# A helical minibinder on a bacterial glycosyltransferase-like domain

The surface covered by this binder was a largely helical patch of a bacterial glycosyltransferase 2-like domain-containing protein. Nonpolar side chains lay along its helices, with polar and charged residues beside them and in the neighboring loops. The 75-residue minibinder met this patch with its first and second helices.

Target sequence: MLNNRFVFIMPCYNAADTIAQALLSVIAQSYTYWKILIRDDMSSDNTREIIDSIVKVFGLEEKISVVTNTEKKWEVRNILEMLKECDDEDIICRLDGDDWLTELDGLSILNSLYTVKKYDVIWTAHRWSFSDHNISGALPEGANPYTHPWVSSHFKTFRKRMINNVSEENFKNKDGEYFKRIGDQAIYLPVLHQSKGNWFYEPRVMYHYTIDMKNETFQSEDAIFQKEEAEYLRSRGYIE

Starting binder sequence: RTFAHRVRAEILRMMAEVVREYKDNEEKRREVARLYLEDWQEIRDLVKSGEIDSEEDVMELVRIFDRRVREKLEE

The two are predicted to dock like this:
Amino acid sequence: MLNNRFVFIMPCYNAADTIAQALLSVIAQSYTYWKILIRDDMSSDNTREIIDSIVKVFGLEEKISVVTNTEKKWEVRNILEMLKECDDEDIICRLDGDDWLTELDGLSILNSLYTVKKYDVIWTAHRWSFSDHNISGALPEGANPYTHPWVSSHFKTFRKRMINNVSEENFKNKDGEYFKRIGDQAIYLPVLHQSKGNWFYEPRVMYHYTIDMKNETFQSEDAIFQKEEAEYLRSRGYIE
Amino acid sequence: RTFAHRVRAEILRMMAEVVREYKDNEEKRREVARLYLEDWQEIRDLVKSGEIDSEEDVMELVRIFDRRVREKLEE
């Protein structure tokens, strides 16, 4: 019963340490109707070599597509370009190259939810790399995604058509450039807005979020920039 | 790190050998992916906790886990 195609969007940069685990976690899924789109954003390590090796070894050239950029595009641009390759009925799955799926029946469960309940957006629980910590949770049907606390984190999925009518300005910062650091919120908040409350939080843990809590705010200049982008996005809201 | 990089390379090399043995069996190749993913996670956890802290200890564990995978796939 393979009703829905799941398309993984995987921007990656210098992910040699983790990309194999990310790919294997999709390959190992019990549900087999999936595709992976990878954008290697000018990696300087052997990320691309590892991807190519896995694709060749498993004979997955028709299901895993990888493009290495010739210029740095950053997360948002890479995601938007990959989305152009997707069909309107595809279920888009966000999987970062440093993370992996933890539930081998996860796509089968999501397929049932999307098919039977007809949700447009589903996200699940996750765990952090050293604990069972999870920041995902339910979002009330009438909530404004842009003002509600961030609870629609990993594992993020949505029907491709939810993003089709989102204008380009939604993905740009105050200077008119694509967001660089807040790609999760920059993509998912417009999707949640467009779903008109037809979303669902699945509390099953399906995603391993690679994070080092002791060093998460280690780069203070980058953390300040990320905070500034998030504040702009949240205060600006959705652009009709 | 260099030492994590070498562990990764060895695991991938061994996995490639095993996957090629099941070239004509997609279900078995998915099982290989699952088994190596489990071994990879266990090794990573041990290294991260500091319980295993030398390259030679990790490489020994990689070989033990690869043998476990091959045994599970055979019967």

The binder's first helix laid Leu12, Met15, Ala16 and Val19 across target Leu24, Ile50, Ile54, Val57 and Phe58, while binder Arg8 formed a salt bridge with target Asp17. From the second helix, Ala33, Leu37 and Trp40 followed the target helix running from Gln21 to Ala28.

All structures and outcomes described here came from computer models, and none was checked at the bench. A script chose the substitutions, and each candidate was built from and compared with the running best, initially the starting design.

## The patch around target Leu24 and Phe58

Tyrosine in place of binder Met15 gave a large predicted loss. The methionine had rested against target Leu24 and Phe58, and with tyrosine the binder could not be placed reliably. A flexible side chain may have fitted between those residues more easily than a broad, rigid ring.

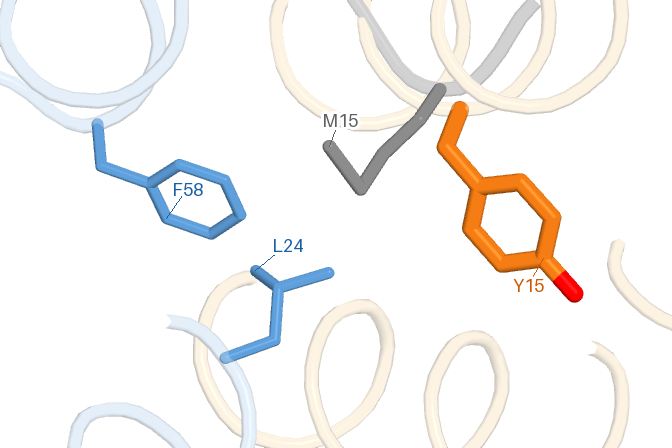
Tyrosine (orange, new) in place of binder Met15 (gray, old), with target Leu24 and Phe58 in blue. Here and below, any dashes link polar atoms that lie close in one sampled model; some don't hold up in repeat predictions, and the text doesn't count them.

Tyrosine in place of Met15, combined with methionine in place of Ala33, ranked far lower. The small alanine, on the binder's second helix, had nestled against target Ile27, Ala28 and Phe58. No trustworthy arrangement emerged, but since tyrosine alone had done the same, the methionine's effect could not be read.

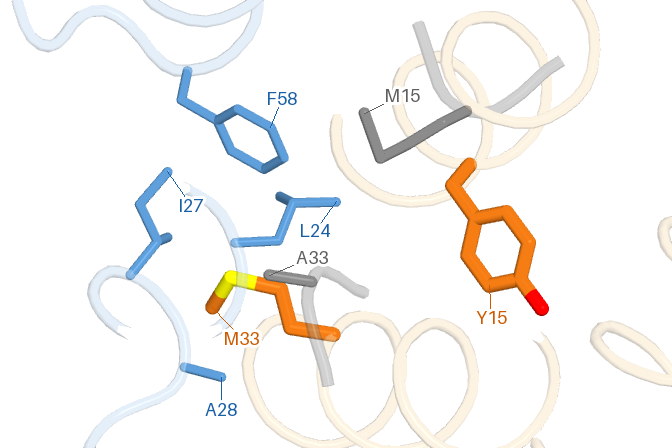
Tyrosine and methionine in place of binder Met15 and Ala33, with target Leu24, Ile27, Ala28 and Phe58.

With serine in place of Arg29, the candidate was far inferior by the score. This second-helix arginine had only grazed target Phe58, yet without it the binder's position became uncertain. So faint a contact did not explain the size of the loss.

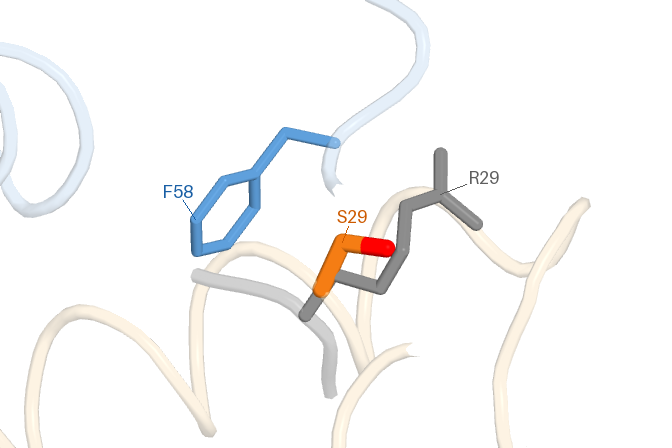
Serine in place of binder Arg29, with target Phe58.

Aspartate in place of binder Met15 ranked far lower, and no dependable complex was modelled. Burying a carboxylate against target Leu24 and Phe58 would strip away its water without offering a polar partner, a plausible reason for the result.

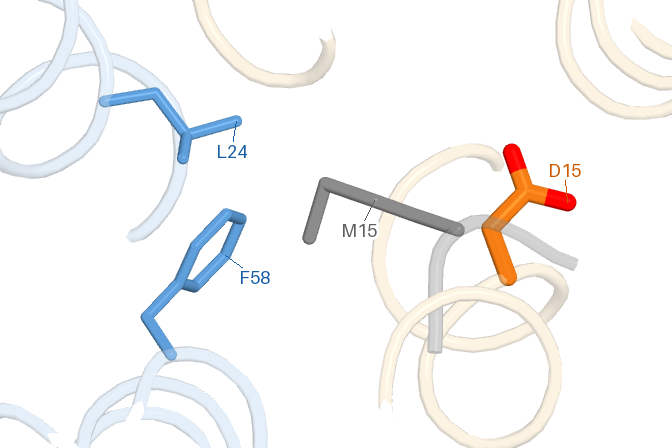
Aspartate in place of binder Met15, with target Leu24 and Phe58.

Isoleucine in place of Arg30 brought a predicted loss. This second-helix position traded contact with Thr32, in a target loop, for contact with target Ala28, and binder Arg8 stopped packing against target Asp17. The shorter, nonpolar side chain apparently suited the edge of the patch less well.

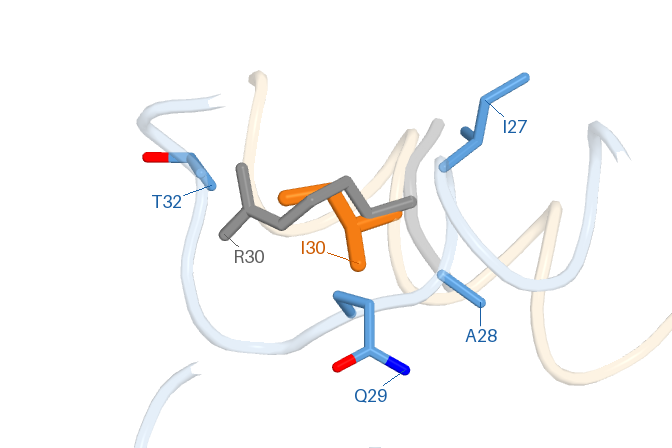
Isoleucine in place of binder Arg30, with target Ile27, Ala28, Gln29 and Thr32.

Glutamate in place of binder Ala33 was far inferior by the score. The model no longer settled on a placement. The space beside target Ile27, Ala28 and Phe58 had held only a methyl group, so added bulk, buried charge or both were probably responsible.

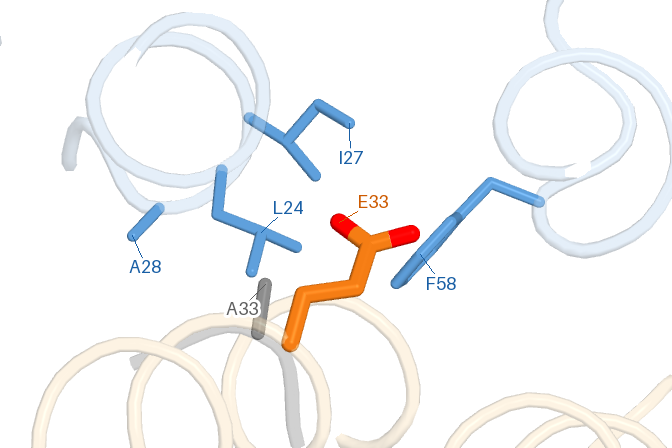
Glutamate in place of binder Ala33, overlaid on the earlier design's pose, with target Leu24, Ile27, Ala28 and Phe58.

Glutamine in place of binder Met15 produced a large predicted loss and left the complex poorly defined. Glutamine is uncharged and close to methionine in length, but ends in a polar amide. That comparison suggested that target Leu24 and Phe58 needed nonpolar character as well as a suitable size.

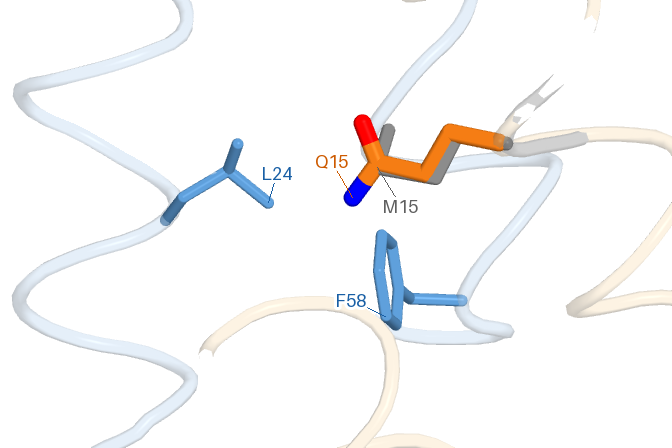
Glutamine in place of binder Met15, overlaid on the earlier design's pose, with target Leu24 and Phe58.

A candidate with valine in place of Ala33 and methionine in place of Arg44 ranked far lower, with no reliable docking. Binder Arg44 had leaned on target Trp100 from farther along the second helix. Branched valine might have crowded the alanine's niche, but the two substitutions were not tested separately.

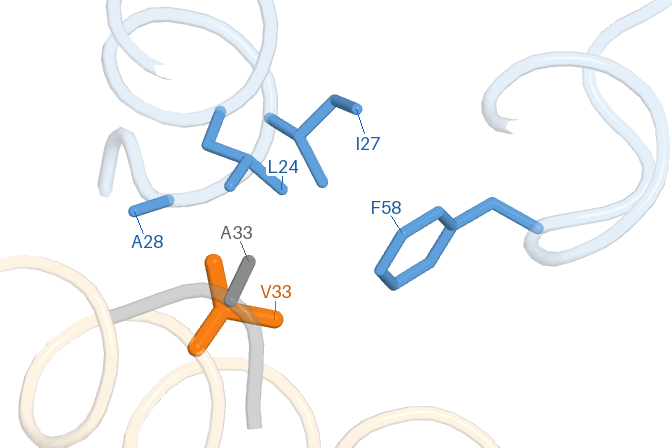
Valine in place of binder Ala33, with target Leu24, Ile27, Ala28 and Phe58.

## The rim beside target Phe58

Lysine in place of Arg29 was superior by the score. Where arginine had merely brushed target Phe58, lysine packed against it and hydrogen-bonded to its backbone, although binder Gln41 lost its packing against target Trp100. Both side chains are positive, so the advantage probably lay in how lysine's compact tip reached the backbone. This candidate became the running best, carrying Lys29 forward.

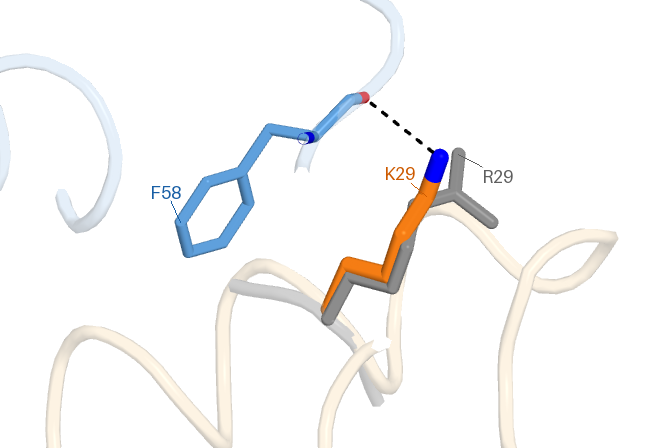
Lysine in place of binder Arg29, with target Phe58.

Aspartate in place of Glu26, together with arginine in place of Lys29, gave a large predicted loss. Restoring arginine gave up the hydrogen bond and close packing with target Phe58, which likely explained part of the decline. Neither acid at binder position 26 touched the target consistently, so the contacts could not explain any contribution from aspartate.

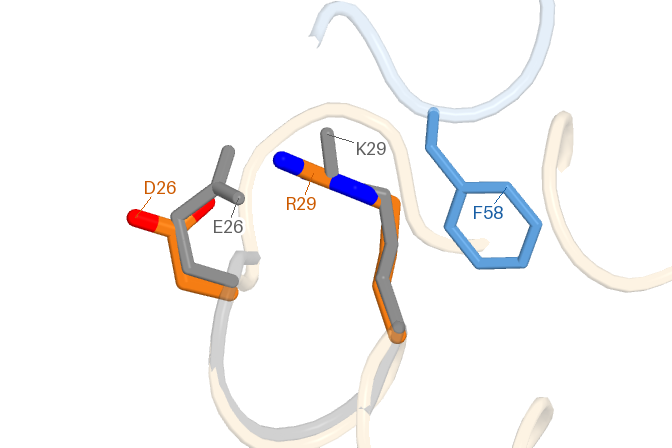
Aspartate and arginine in place of binder Glu26 and Lys29, with target Phe58.

## The flanks and surrounding target loops

The candidate carrying asparagine in place of His5 and methionine in place of Glu38 ranked lower. These binder positions, on the first and second helices respectively, made no lasting contact with the target before or after. The contacts left this result unexplained.

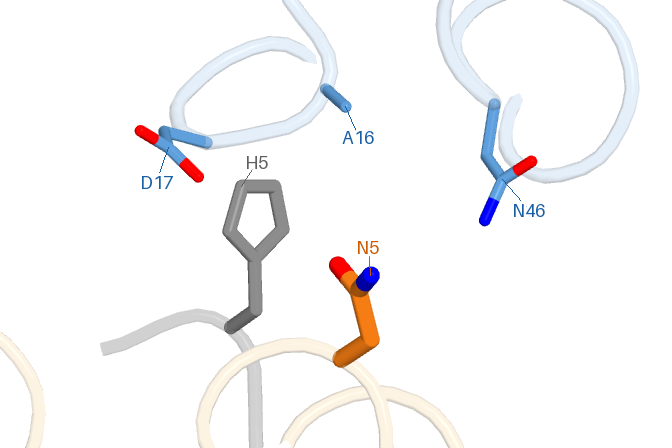
Asparagine in place of binder His5, with target Ala16, Asp17 and Asn46.

Glutamate in place of Gln41 was inferior by the score. The second-helix glutamine had hardly reached target Trp100, whereas glutamate formed a salt bridge with target Arg127, and binder Lys48 gained another with target Asp132. However, binder Arg44 now pressed against the similarly charged Arg127, and binder Ala33 lost contact with target Ile27. Repulsion and poorer central packing may have outweighed the new salt bridges.

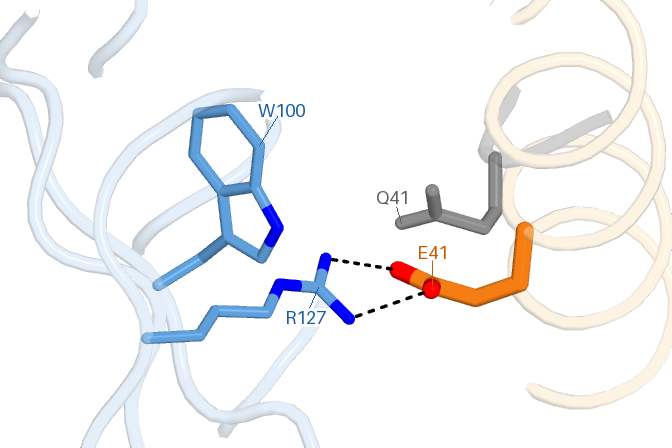
Glutamate in place of binder Gln41, with target Trp100 and Arg127.

Methionine in place of binder Arg30 led to a large predicted loss. It lay against target Thr32 just as arginine had, so the packing offered no explanation. Taken with the isoleucine result, this hinted that arginine's charged, water-friendly end mattered here.

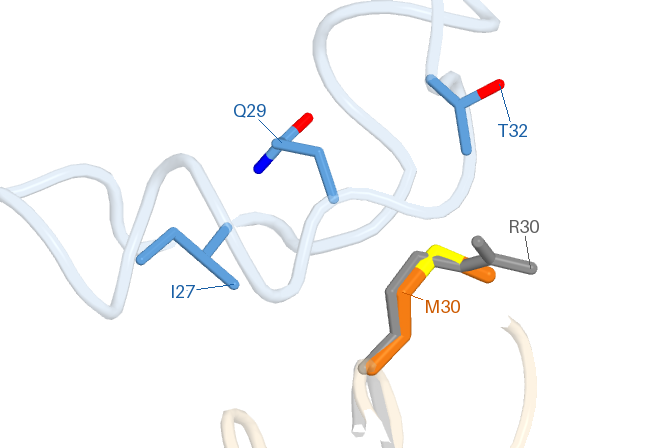
Methionine in place of binder Arg30, with target Ile27, Gln29 and Thr32.

With arginine in place of Glu26 and leucine in place of Glu38, the binder ranked far lower. Neither glutamate had engaged the target steadily. The arginine now hydrogen-bonded to the backbone of target Gly59 and the leucine met target Leu104, but binder Ala33 lost contact with target Ala28. Peripheral contacts may again have come at the center's expense, though neither substitution could be blamed alone.

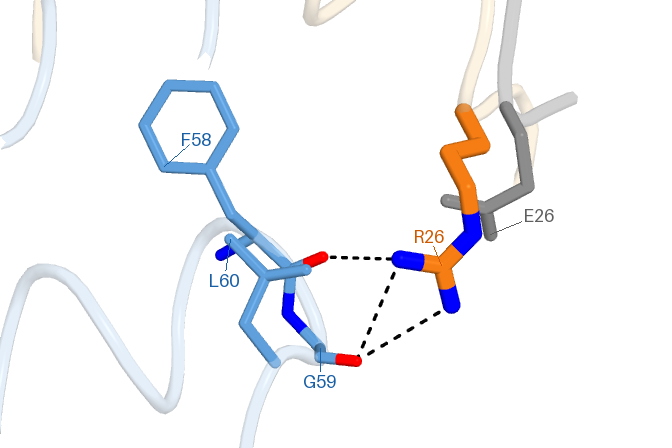
Arginine in place of binder Glu26, with target Phe58, Gly59 and Leu60.

Arginine in place of binder Gln41 resulted in a predicted loss. A glancing contact with target Trp100 gave way to a positive charge near target Arg127, suggesting repulsion. Neither charge tried at this position had improved on neutral glutamine.

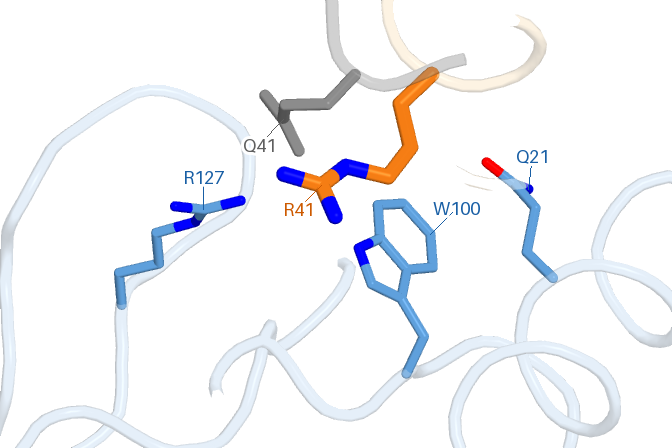
Arginine in place of binder Gln41, with target Gln21, Trp100 and Arg127.

Leucine in place of Arg8, paired with alanine in place of Glu26, was inferior by the score. On the first helix, Arg8 had lain against target Asp17, while leucine found no stable partner. Binder position 26 remained without steady contact. Removing a positive side chain from beside an acid was a plausible cause, although the pairing prevented a firm assignment.

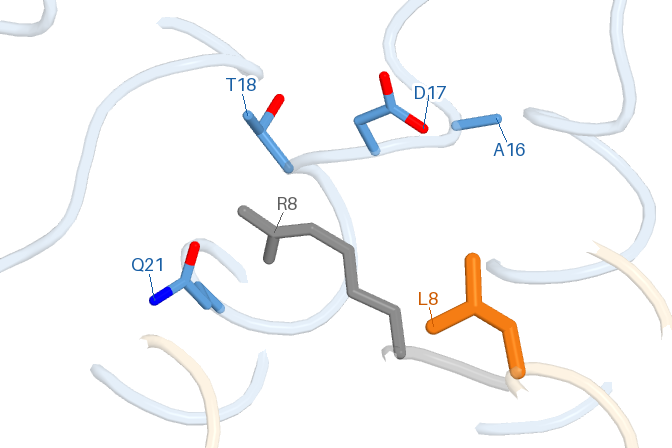
Leucine in place of binder Arg8, with target Ala16, Asp17, Thr18 and Gln21.

Isoleucine in place of Arg30, now in the binder carrying Lys29, ranked far lower. Contact again shifted from target Thr32 to target Ala28. The penalty was larger than in the starting design, a difference that this shared shift did not explain.

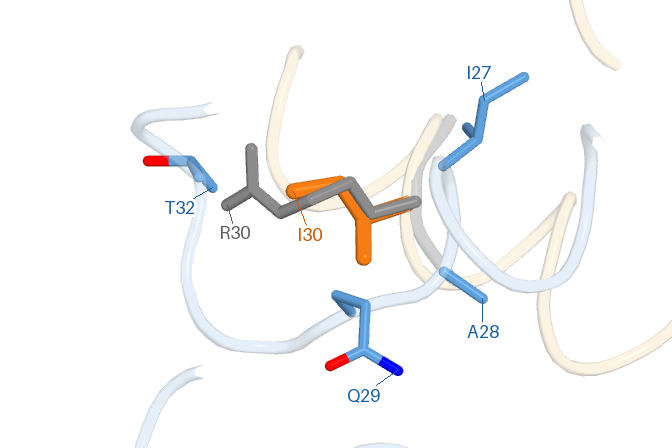
Isoleucine in place of binder Arg30, with target Ile27, Ala28, Gln29 and Thr32.

## The helix face around target Gln21

Methionine in place of Leu37, with glutamine in place of Arg44, yielded a predicted gain. The methionine kept leucine's packing against target Gln21, Leu24 and Ser25 and added a hydrogen bond from its own backbone to Gln21. Binder position 44 left target Trp100 and only skimmed target Asp17, while binder Trp40 gained a hydrogen bond to the backbone of Asp17. The second helix may have settled more favorably, but the credit could not be divided. Both substitutions entered the running best.

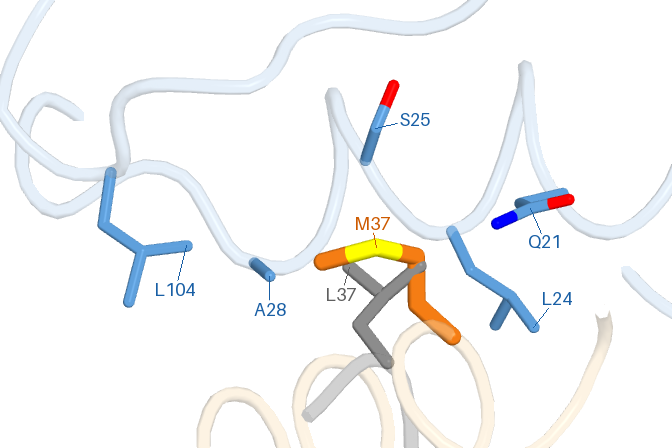
Methionine in place of binder Leu37, with target Gln21, Leu24, Ser25, Ala28 and Leu104.

## The interface as a whole

The best design overall carried lysine in place of Arg29, methionine in place of Leu37 and glutamine in place of Arg44. It ranked far higher than the starting design, and its interface was predicted with confidence.

Final binder sequence: RTFAHRVRAEILRMMAEVVREYKDNEEKKREVARLYMEDWQEIQDLVKSGEIDSEEDVMELVRIFDRRVREKLEE

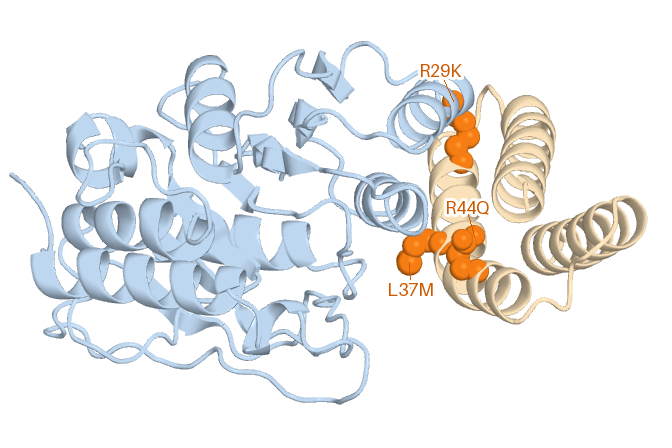
The final complex, with the target pale blue, the binder pale orange and side chains that differ from the start as orange spheres.

The predictions favored a closely fitted nonpolar center, with flexible methionine at binder position 15 against target Leu24 and Phe58, and small alanine at position 33 against target Ile27, Ala28 and Phe58. Binder Leu12, Ala16 and Val19 extended that surface, though they were never varied. Along target Gln21, binder Met37 and Trp40 combined packing with hydrogen bonds, in a design that also carried neutral Gln44.

Around the binder's rim, the predictions favored lysine at 29, although its Phe58 contact was not among those seen in the final complex, along with arginine at 30 and neutral glutamine at 41. They also supported, less directly, keeping Arg8 opposite target Asp17 and His5, which hydrogen-bonded to target Asn46 in the final model. They argued against polar side chains or tyrosine at 15, glutamate and possibly any added bulk at 33, nonpolar replacements at 30, and new edge contacts that came with like charges close together or looser packing at the center.